# Side-chain changes in a nanobody against a DUF2007 domain-containing protein

The target is a DUF2007 domain-containing protein from Candidatus Anoxychlamydiales bacterium.

Target sequence: MSEIVCIKIFIDKLKAEICKDYLSKEGIVSYLNSDDCGGLEPQMAIHGVKLMVNEEDSKRALALISDLETN

Starting nanobody, numbered sequentially along the chain: QVQLQESGGGLVQAGGSLRLSCAASGRTSSLFAVGWFRQAPGKEREFVATVFLEVGMIVYADFVKGRFTLSRDNAKNMVYLQMNSLKPEDTAVYYCGAFTEGIYSIRARYYDYWGQGTQVTVSS

All structures and outcomes here are predictions, computed from models of the interface and not measured by experiment.

## Trial 1: I103V and S105L

Both changes fall in the binder's CDR3, where Ile103 rests against Val5 in a target strand and Ser105 forms a hydrogen bond with Glu41 in a target loop.

The variant scores far below the starting design, which remains the incumbent. No reliable bound arrangement emerges. Valine offers less nonpolar surface than isoleucine, and leucine cannot donate a side-chain hydrogen bond to a carboxylate, so either change could be responsible.

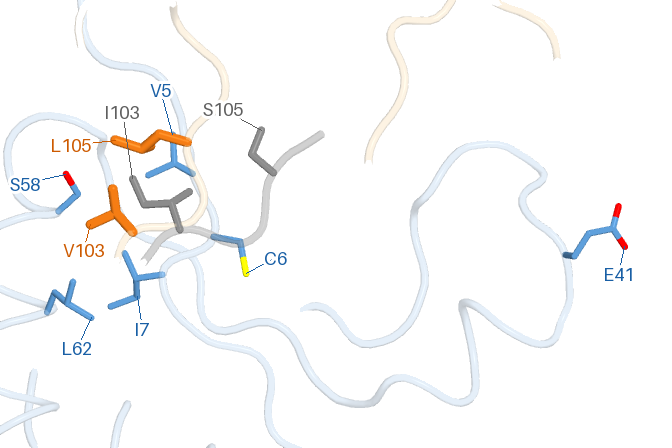
I103V and S105L near target Val5, Cys6, Ile7 and Glu41, with old side chains in gray, new ones in orange and target residues in blue. Only one of the repeated predictions is pictured each time, with dashes for its possible hydrogen bonds; the text follows the consensus of the predictions, so the two can differ.

## Trial 2: Y110F

Tyr110 in CDR3 makes a hydrogen bond to Glu55 in a target helix. Phenylalanine keeps its ring and removes its hydroxyl.

The change is predicted to be neutral and is not kept. Phe110 lies against the target's Val5 and Glu55, while binder Met57 loses its contact with target His47. The hydrogen bond appears dispensable, perhaps because packing by the ring makes up for it.

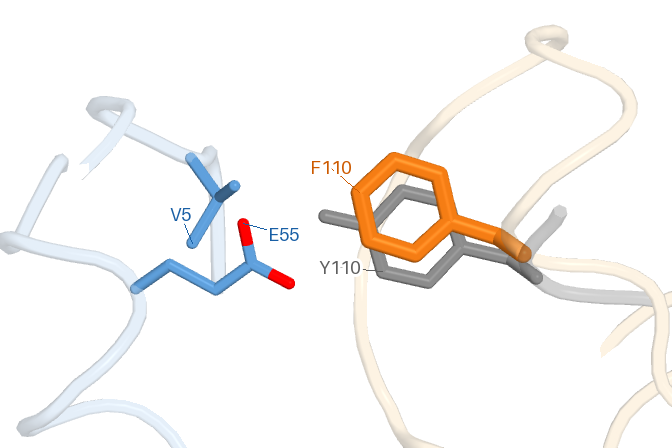
Y110F beside target Val5 and Glu55.

## Trial 3: F99N

Phe99, in the binder's CDR3, has no lasting contact with the target. Here it gives way to a smaller, polar asparagine.

The variant comes out ahead in the prediction and becomes the incumbent. Asn99 does not engage the target either, so contacts do not explain the gain. An effect on the shape of CDR3 is one possibility.

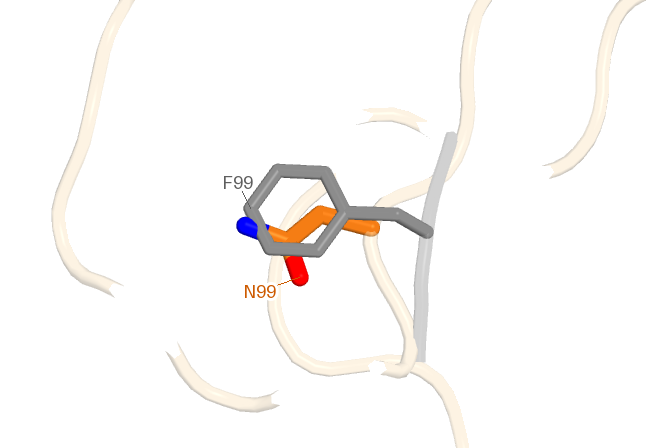
F99N, with no target residue near enough to be drawn.

## Trial 4: I103M and R107Y

Binder Ile103 touches target Val5. Binder Arg107 forms a salt bridge with target Glu3 and lies against target Glu41.

By the score, the pair is greatly inferior to the incumbent and is discarded. The model cannot place this binder with confidence. Tyrosine removes a positive charge from between two acidic residues, a plausible cost, but the exchange of branched isoleucine for flexible methionine may also contribute.

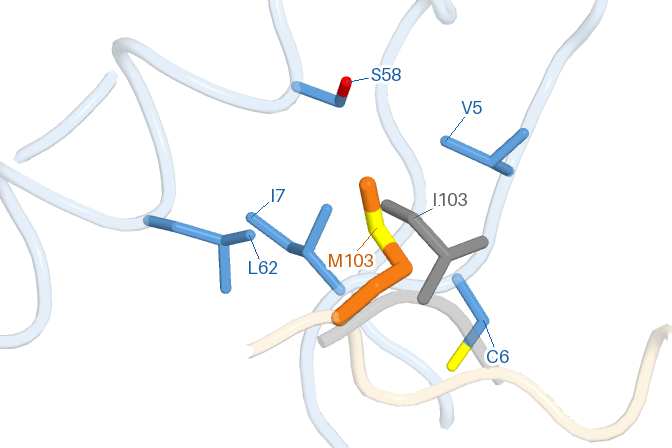
I103M near target Val5, Cys6, Ile7, Ser58 and Leu62.

## Trial 5: Y104L

Tyr104 of CDR3 forms a backbone-to-backbone hydrogen bond with target Cys6. It also lies along the target strand from Cys6 to Ile9 and reaches target Met44.

Leucine is predicted to be strongly deleterious, and the incumbent stays. The complex has no dependable model. Leucine retains the backbone groups needed for the hydrogen bond, so the likelier difficulty is that, in this design, the broad ring helps seat the loop.

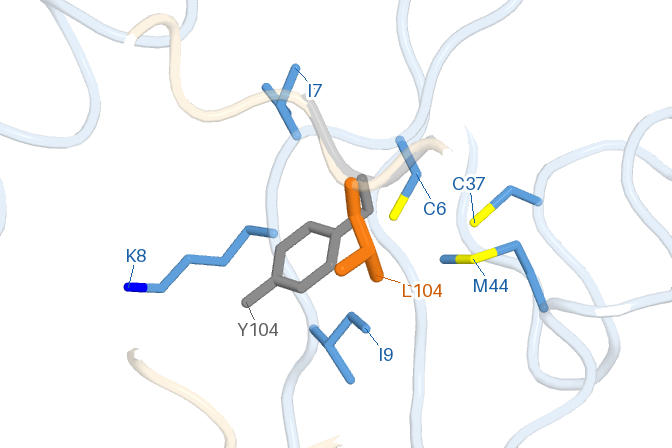
Y104L laid onto the earlier design's pose, near target Cys6, Ile7, Lys8, Ile9 and Met44.

## Trial 6: S105H and Y110K

Each of the original binder residues makes a hydrogen bond to a target glutamate: Ser105 to Glu41, and Tyr110 to Glu55. Tyr110 also leans on target Val5.

This combination falls far behind in the prediction and is dropped, with no trustworthy placement on the target. Lysine might seem suited to an acidic neighbor, but it gives up the ring's packing, and histidine may be too bulky for the serine's place. The two effects cannot be separated here.

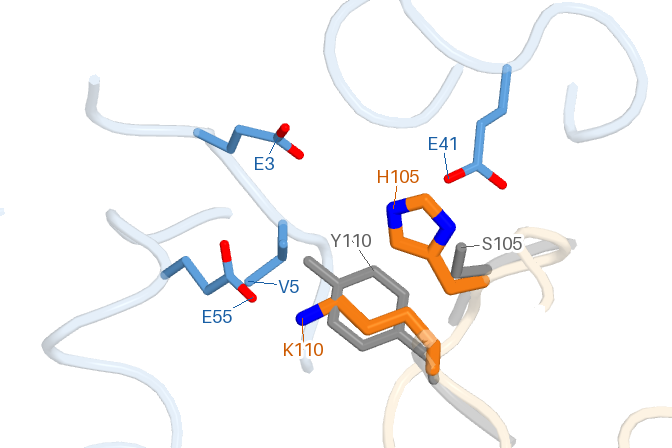
S105H and Y110K superimposed on the earlier design's pose, with target Glu3, Val5, Glu41 and Glu55.

## Trial 7: R109Y and Y110N

Arg109 in CDR3 forms salt bridges with both Glu3 and Glu55 of the target. Its neighbor Tyr110 contacts target Val5 and hydrogen-bonds to Glu55.

The incumbent scores far above this variant and is retained. How the variant would sit on the target is unresolved. Together the changes remove a charge that links two carboxylates and replace the adjacent ring with a short amide, which probably leaves this acidic patch poorly matched.

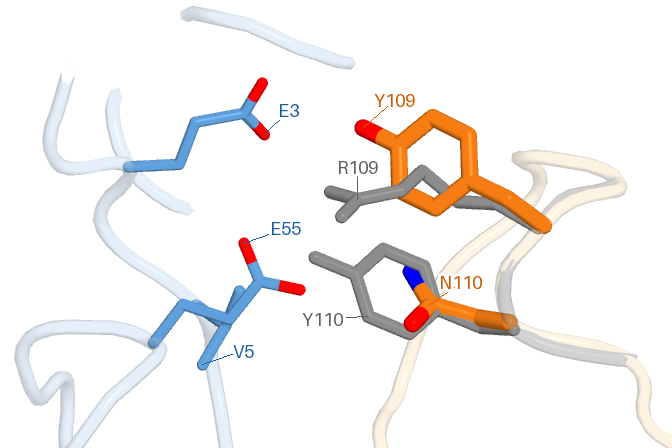
R109Y and Y110N laid onto the earlier design's pose, beside target Glu3, Val5 and Glu55.

## Trial 8: V59I and R109I

Val59 in CDR2 touches Gln43 in a target helix, while binder Arg109 pairs with target Glu3 and Glu55.

The changes are predicted to be deleterious together, and neither is adopted. Ile59 reaches target Met44 as well as Gln43, but Ile109 makes no persistent contact. The loss of two salt bridges probably outweighs the added nonpolar contact.

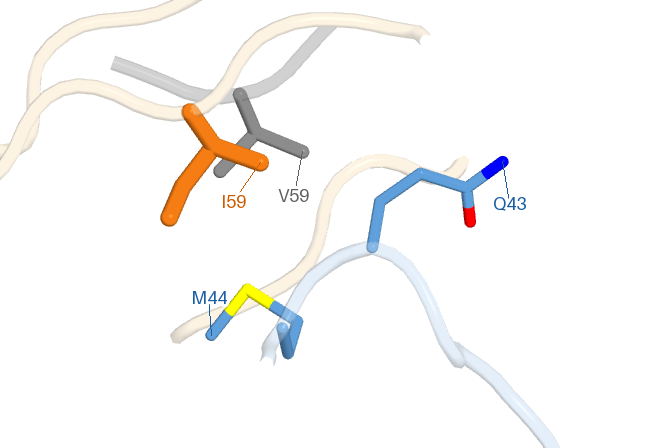
V59I next to target Gln43 and Met44.

## Trial 9: V59Y and E101L

Binder Val59 rests on target Gln43, and Glu101 in CDR3 only grazes Leu62 in a target helix.

The variant scores about level with the incumbent, which stays. Tyr59 contacts target Gln43 and Met44, and Leu101 still just brushes Leu62. Elsewhere, binder Glu54 loses its salt bridge with target Lys8, and binder Ile106 loses its packing against target Glu41. Gains and losses may cancel, but position 59 seems to have room for a ring.

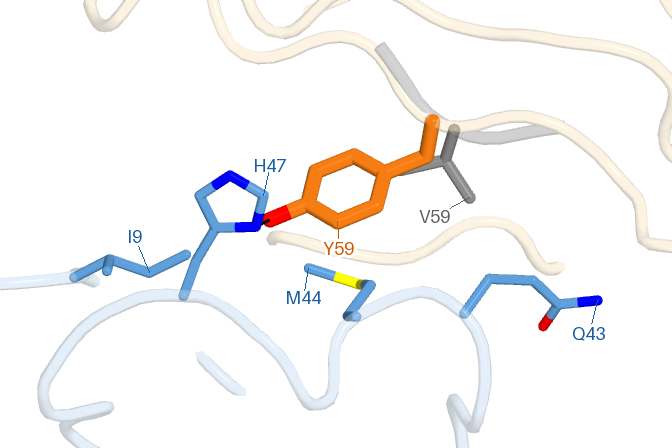
V59Y among target Ile9, Gln43, Met44 and His47.

## Trial 10: I106T and Y110F

Ile106 in CDR3 makes a backbone hydrogen bond to target Glu41 and nestles against Glu41, Gln43 and Met44. Binder Tyr110 touches target Val5 and hydrogen-bonds to Glu55.

The pair is superior by the score, and both changes enter the incumbent. Thr106 keeps the backbone bond and the packing against Gln43 and Met44, and adds hydrogen bonds to Glu41 and Gln43. Phe110 lies against Val5 and Glu55, and the binder's framework residue Phe47 now meets target Gln43.

Y110F alone was neutral in an earlier background, so I106T is the likelier source of the gain. Threonine is branched like isoleucine but carries a hydroxyl, which suits a site that is partly polar.

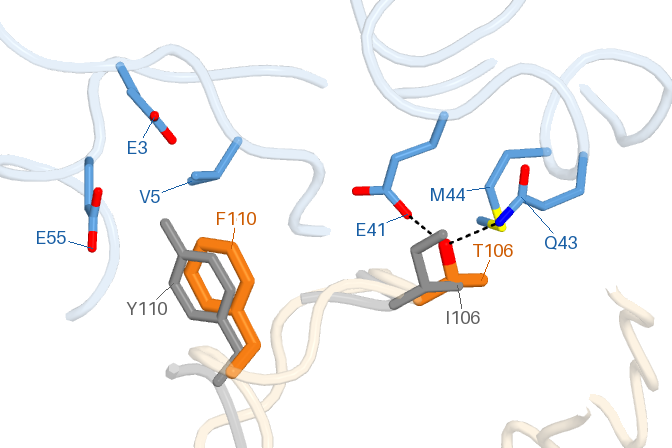
I106T and Y110F with target Val5, Glu41, Gln43, Met44 and Glu55.

## Trial 11: E54I and Y104L

Glu54 in CDR2 forms a salt bridge with target Lys8, but also sits near the like charge of target Glu69. Binder Tyr104 retains its backbone bond to Cys6 and its contacts along the target strand through Ile9.

The prediction puts the variant far behind, and it is set aside. No convincing complex is obtained. Y104L was enough to produce such a result in trial 5, so this outcome says little about E54I.

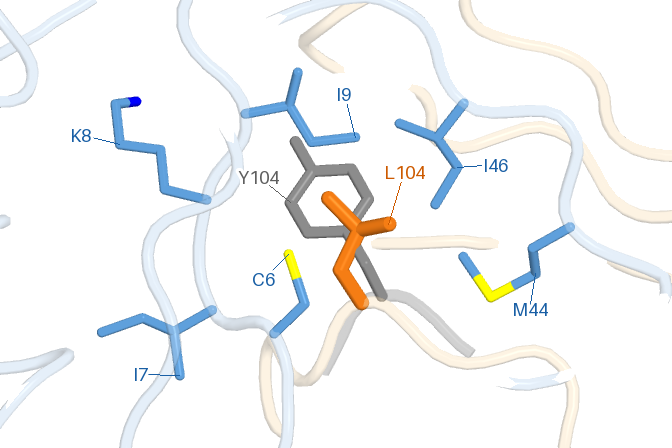
Y104L near target Cys6, Ile7, Lys8, Ile9 and Met44.

## Trial 12: E54I and A108E

Binder Glu54 again starts between the attraction of target Lys8 and the repulsion of target Glu69. Ala108 in CDR3 has no stable partner on the target.

The predicted effect is neutral, leaving the incumbent in place. Neither Ile54 nor Glu108 holds a contact with the target. The salt bridge to Lys8 seems to be worth little overall, possibly because removing the glutamate also relieves the repulsion.

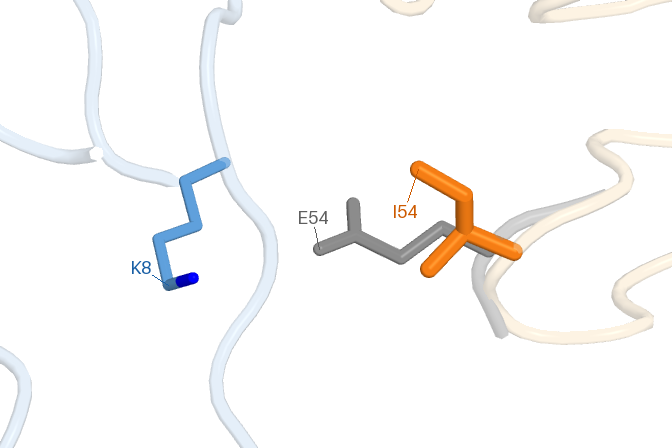
E54I beside target Lys8.

## Trial 13: Y104L

This change is now made alone in the incumbent carrying Asn99, Thr106 and Phe110. Binder Tyr104 contacts the target strand from Cys6 to Ile9 and shares a backbone hydrogen bond with Cys6.

The variant scores far below the incumbent and is not kept. This time the complex can be modeled: Leu104 preserves the backbone bond and touches Cys6, Lys8 and Ile9, but not Ile7. Less complete coverage of the strand may contribute, although one lost contact hardly accounts for so large a drop.

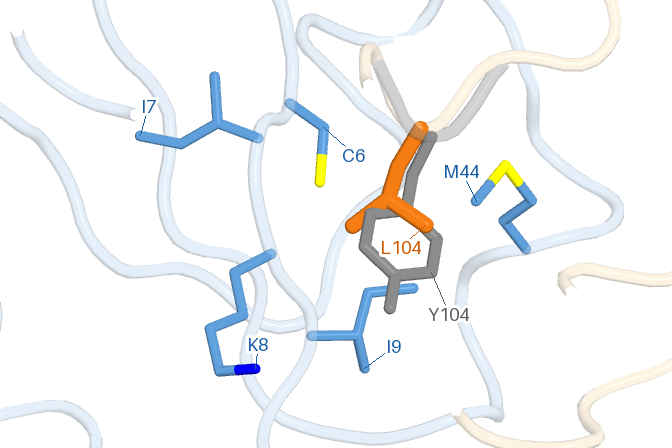
Y104L along target Cys6, Ile7, Lys8 and Ile9, with Met44 nearby.

## Trial 14: F32H and Y104L

Phe32 in CDR1 makes no sustained contact with the target. Binder Tyr104 has the same backbone bond and strand contacts as before.

Together the changes are predicted to be beneficial, and both pass into the incumbent. Leu104 keeps the bond to Cys6 and touches all four target residues from Cys6 to Ile9, including Ile7. Binder Phe52 gains contact with target Ile9, and binder Ile103 with target Ser58. Meanwhile, binder Val59 leaves target Met44, and binder Thr106 loses both its hydrogen bond and its packing with target Gln43.

The only difference from trial 13 is F32H, so that change makes the difference when leucine occupies position 104. His32 itself has no steady target contact. It may act by altering how the binder's loops settle, but the contacts do not establish a mechanism, and its effect alongside Tyr104 is untested.

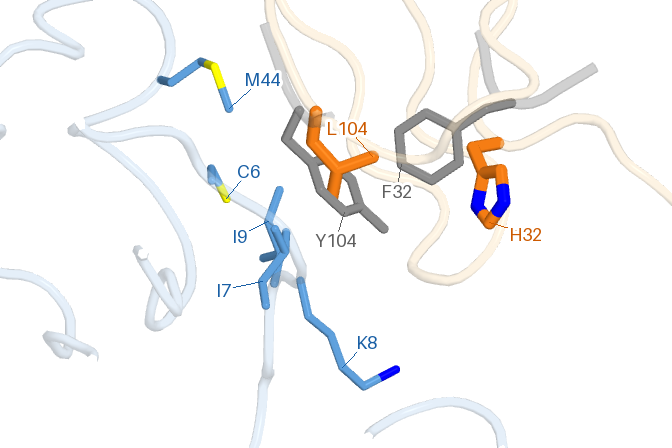
F32H and Y104L, with target Cys6, Ile7, Lys8, Ile9 and Met44.

## Trial 15: G56N

Gly56 lies in the binder's CDR2 and has no regular contact with the target.

Asparagine comes out neither ahead nor behind in the prediction, so glycine stays. Asn56 also finds no target partner. It can adopt some of the backbone conformations that glycine favors, which may be why the loop tolerates it.

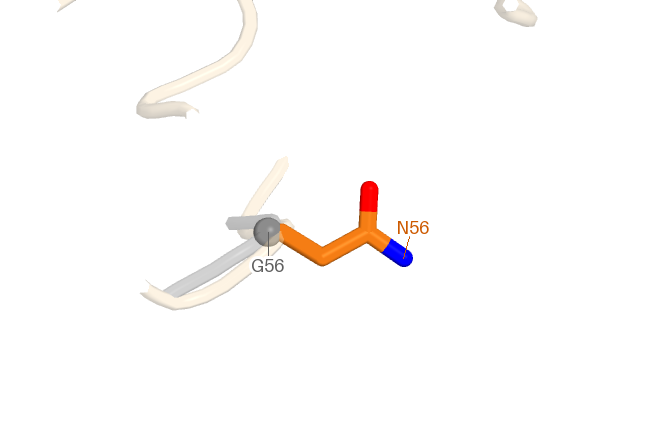
G56N, with no target residue within drawing distance.

## Trial 16: S105H

Binder Ser105, which hydrogen-bonds to target Glu41, is here replaced on its own.

Histidine is far inferior by the score and is rejected. His105 makes only glancing contact with target Glu3. The serine's bond to Glu41 is gone, as is the backbone bond from binder Thr106 to the same residue. A larger side chain probably disturbs the close approach of CDR3 to Glu41, an inference consistent with the leucine and histidine variants of trials 1 and 6.

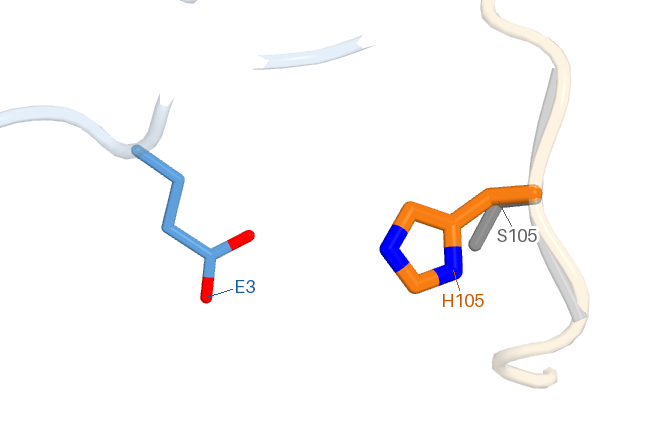
S105H near target Glu3, with the old binder laid onto the new pose.

## Trial 17: G102L

Gly102 in CDR3 lightly touches Cys6, Ile7 and Leu62 of the target. Leucine introduces a nonpolar side chain beside them.

The change is predicted to be severely deleterious, and the incumbent is unchanged. The binder no longer takes up a well-defined position on the target. There may be no room for a side chain here, or the loop may need a backbone conformation that glycine adopts more easily.

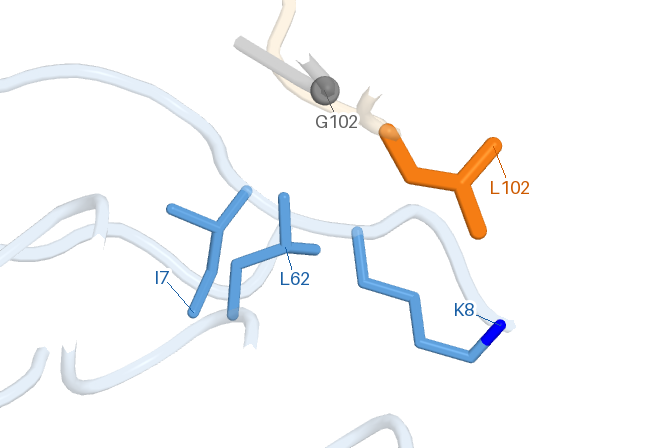
G102L near target Ile7, Lys8 and Leu62.

## Trial 18: R109S and F110Y

Binder Arg109 forms salt bridges with target Glu3 and Glu55, and binder Phe110 rests against Glu55.

The variant scores below the incumbent and is not adopted. Tyr110 restores the hydrogen bond to Glu55, but Ser109 has no lasting contact. Tyrosine and phenylalanine were equivalent in trial 2, so the missing arginine is the more probable cause, as in trial 8.

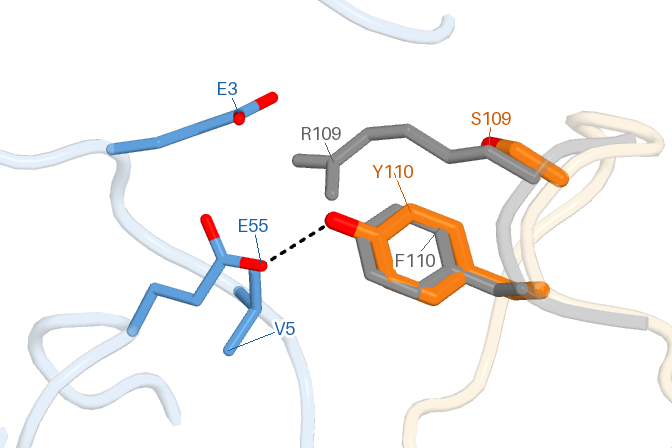
R109S and F110Y facing target Glu3, Val5 and Glu55.

## The final design

The best design is that of trial 14, carrying F32H, F99N, Y104L, I106T and Y110F. It scores far above the starting nanobody, and its interface is predicted with moderate confidence.

Final sequence: QVQLQESGGGLVQAGGSLRLSCAASGRTSSLHAVGWFRQAPGKEREFVATVFLEVGMIVYADFVKGRFTLSRDNAKNMVYLQMNSLKPEDTAVYYCGANTEGILSTRARFYDYWGQGTQVTVSS

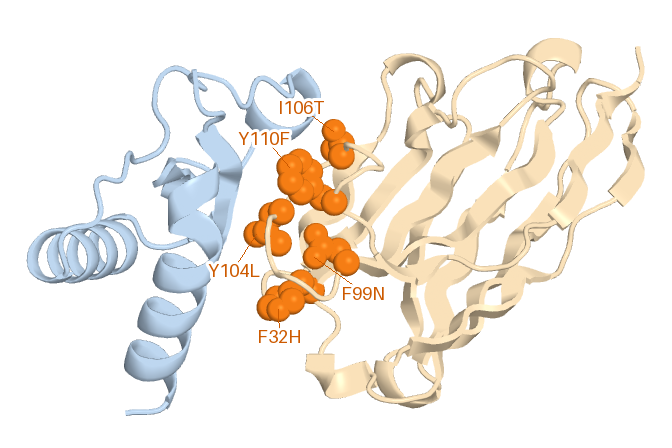
The final complex, with the target in pale blue, the binder in pale orange and side chains that differ from the start as orange spheres.

## What the predictions favor against this target

The predictions favor a CDR3 that lies along the target strand from Val5 to Ile9, with a backbone hydrogen bond from binder position 104 to Cys6. Tyrosine serves at 104, whereas leucine scores well only with His32. Glycine is preferred to leucine at 102. Isoleucine at 103 covers target Val5 and Ser58, although its replacements were tested only in pairs.

At target Glu41, small hydroxyl-bearing residues are favored: serine at binder position 105 and probably threonine at 106. Target Glu3 and Glu55 appear to call for positive charge from binder Arg107 and Arg109, since every variant lacking either scores lower, though always with a second change present. Either aromatic ring tried at 110 suits the surface by Glu55.

CDR2 supplies nonpolar contacts through Phe52, Val55, Met57 and Val59, which together cover target Ile9, Gln43, Met44 and His47. Positions 54, 56 and 59 seem comparatively tolerant. His32 and Asn99 show that residues without steady target contacts can still matter.

The changes to avoid, on these predictions, are added bulk at 102 or 105, loss of the arginines facing the acidic patch, and leucine at 104 without its accompanying change in CDR1.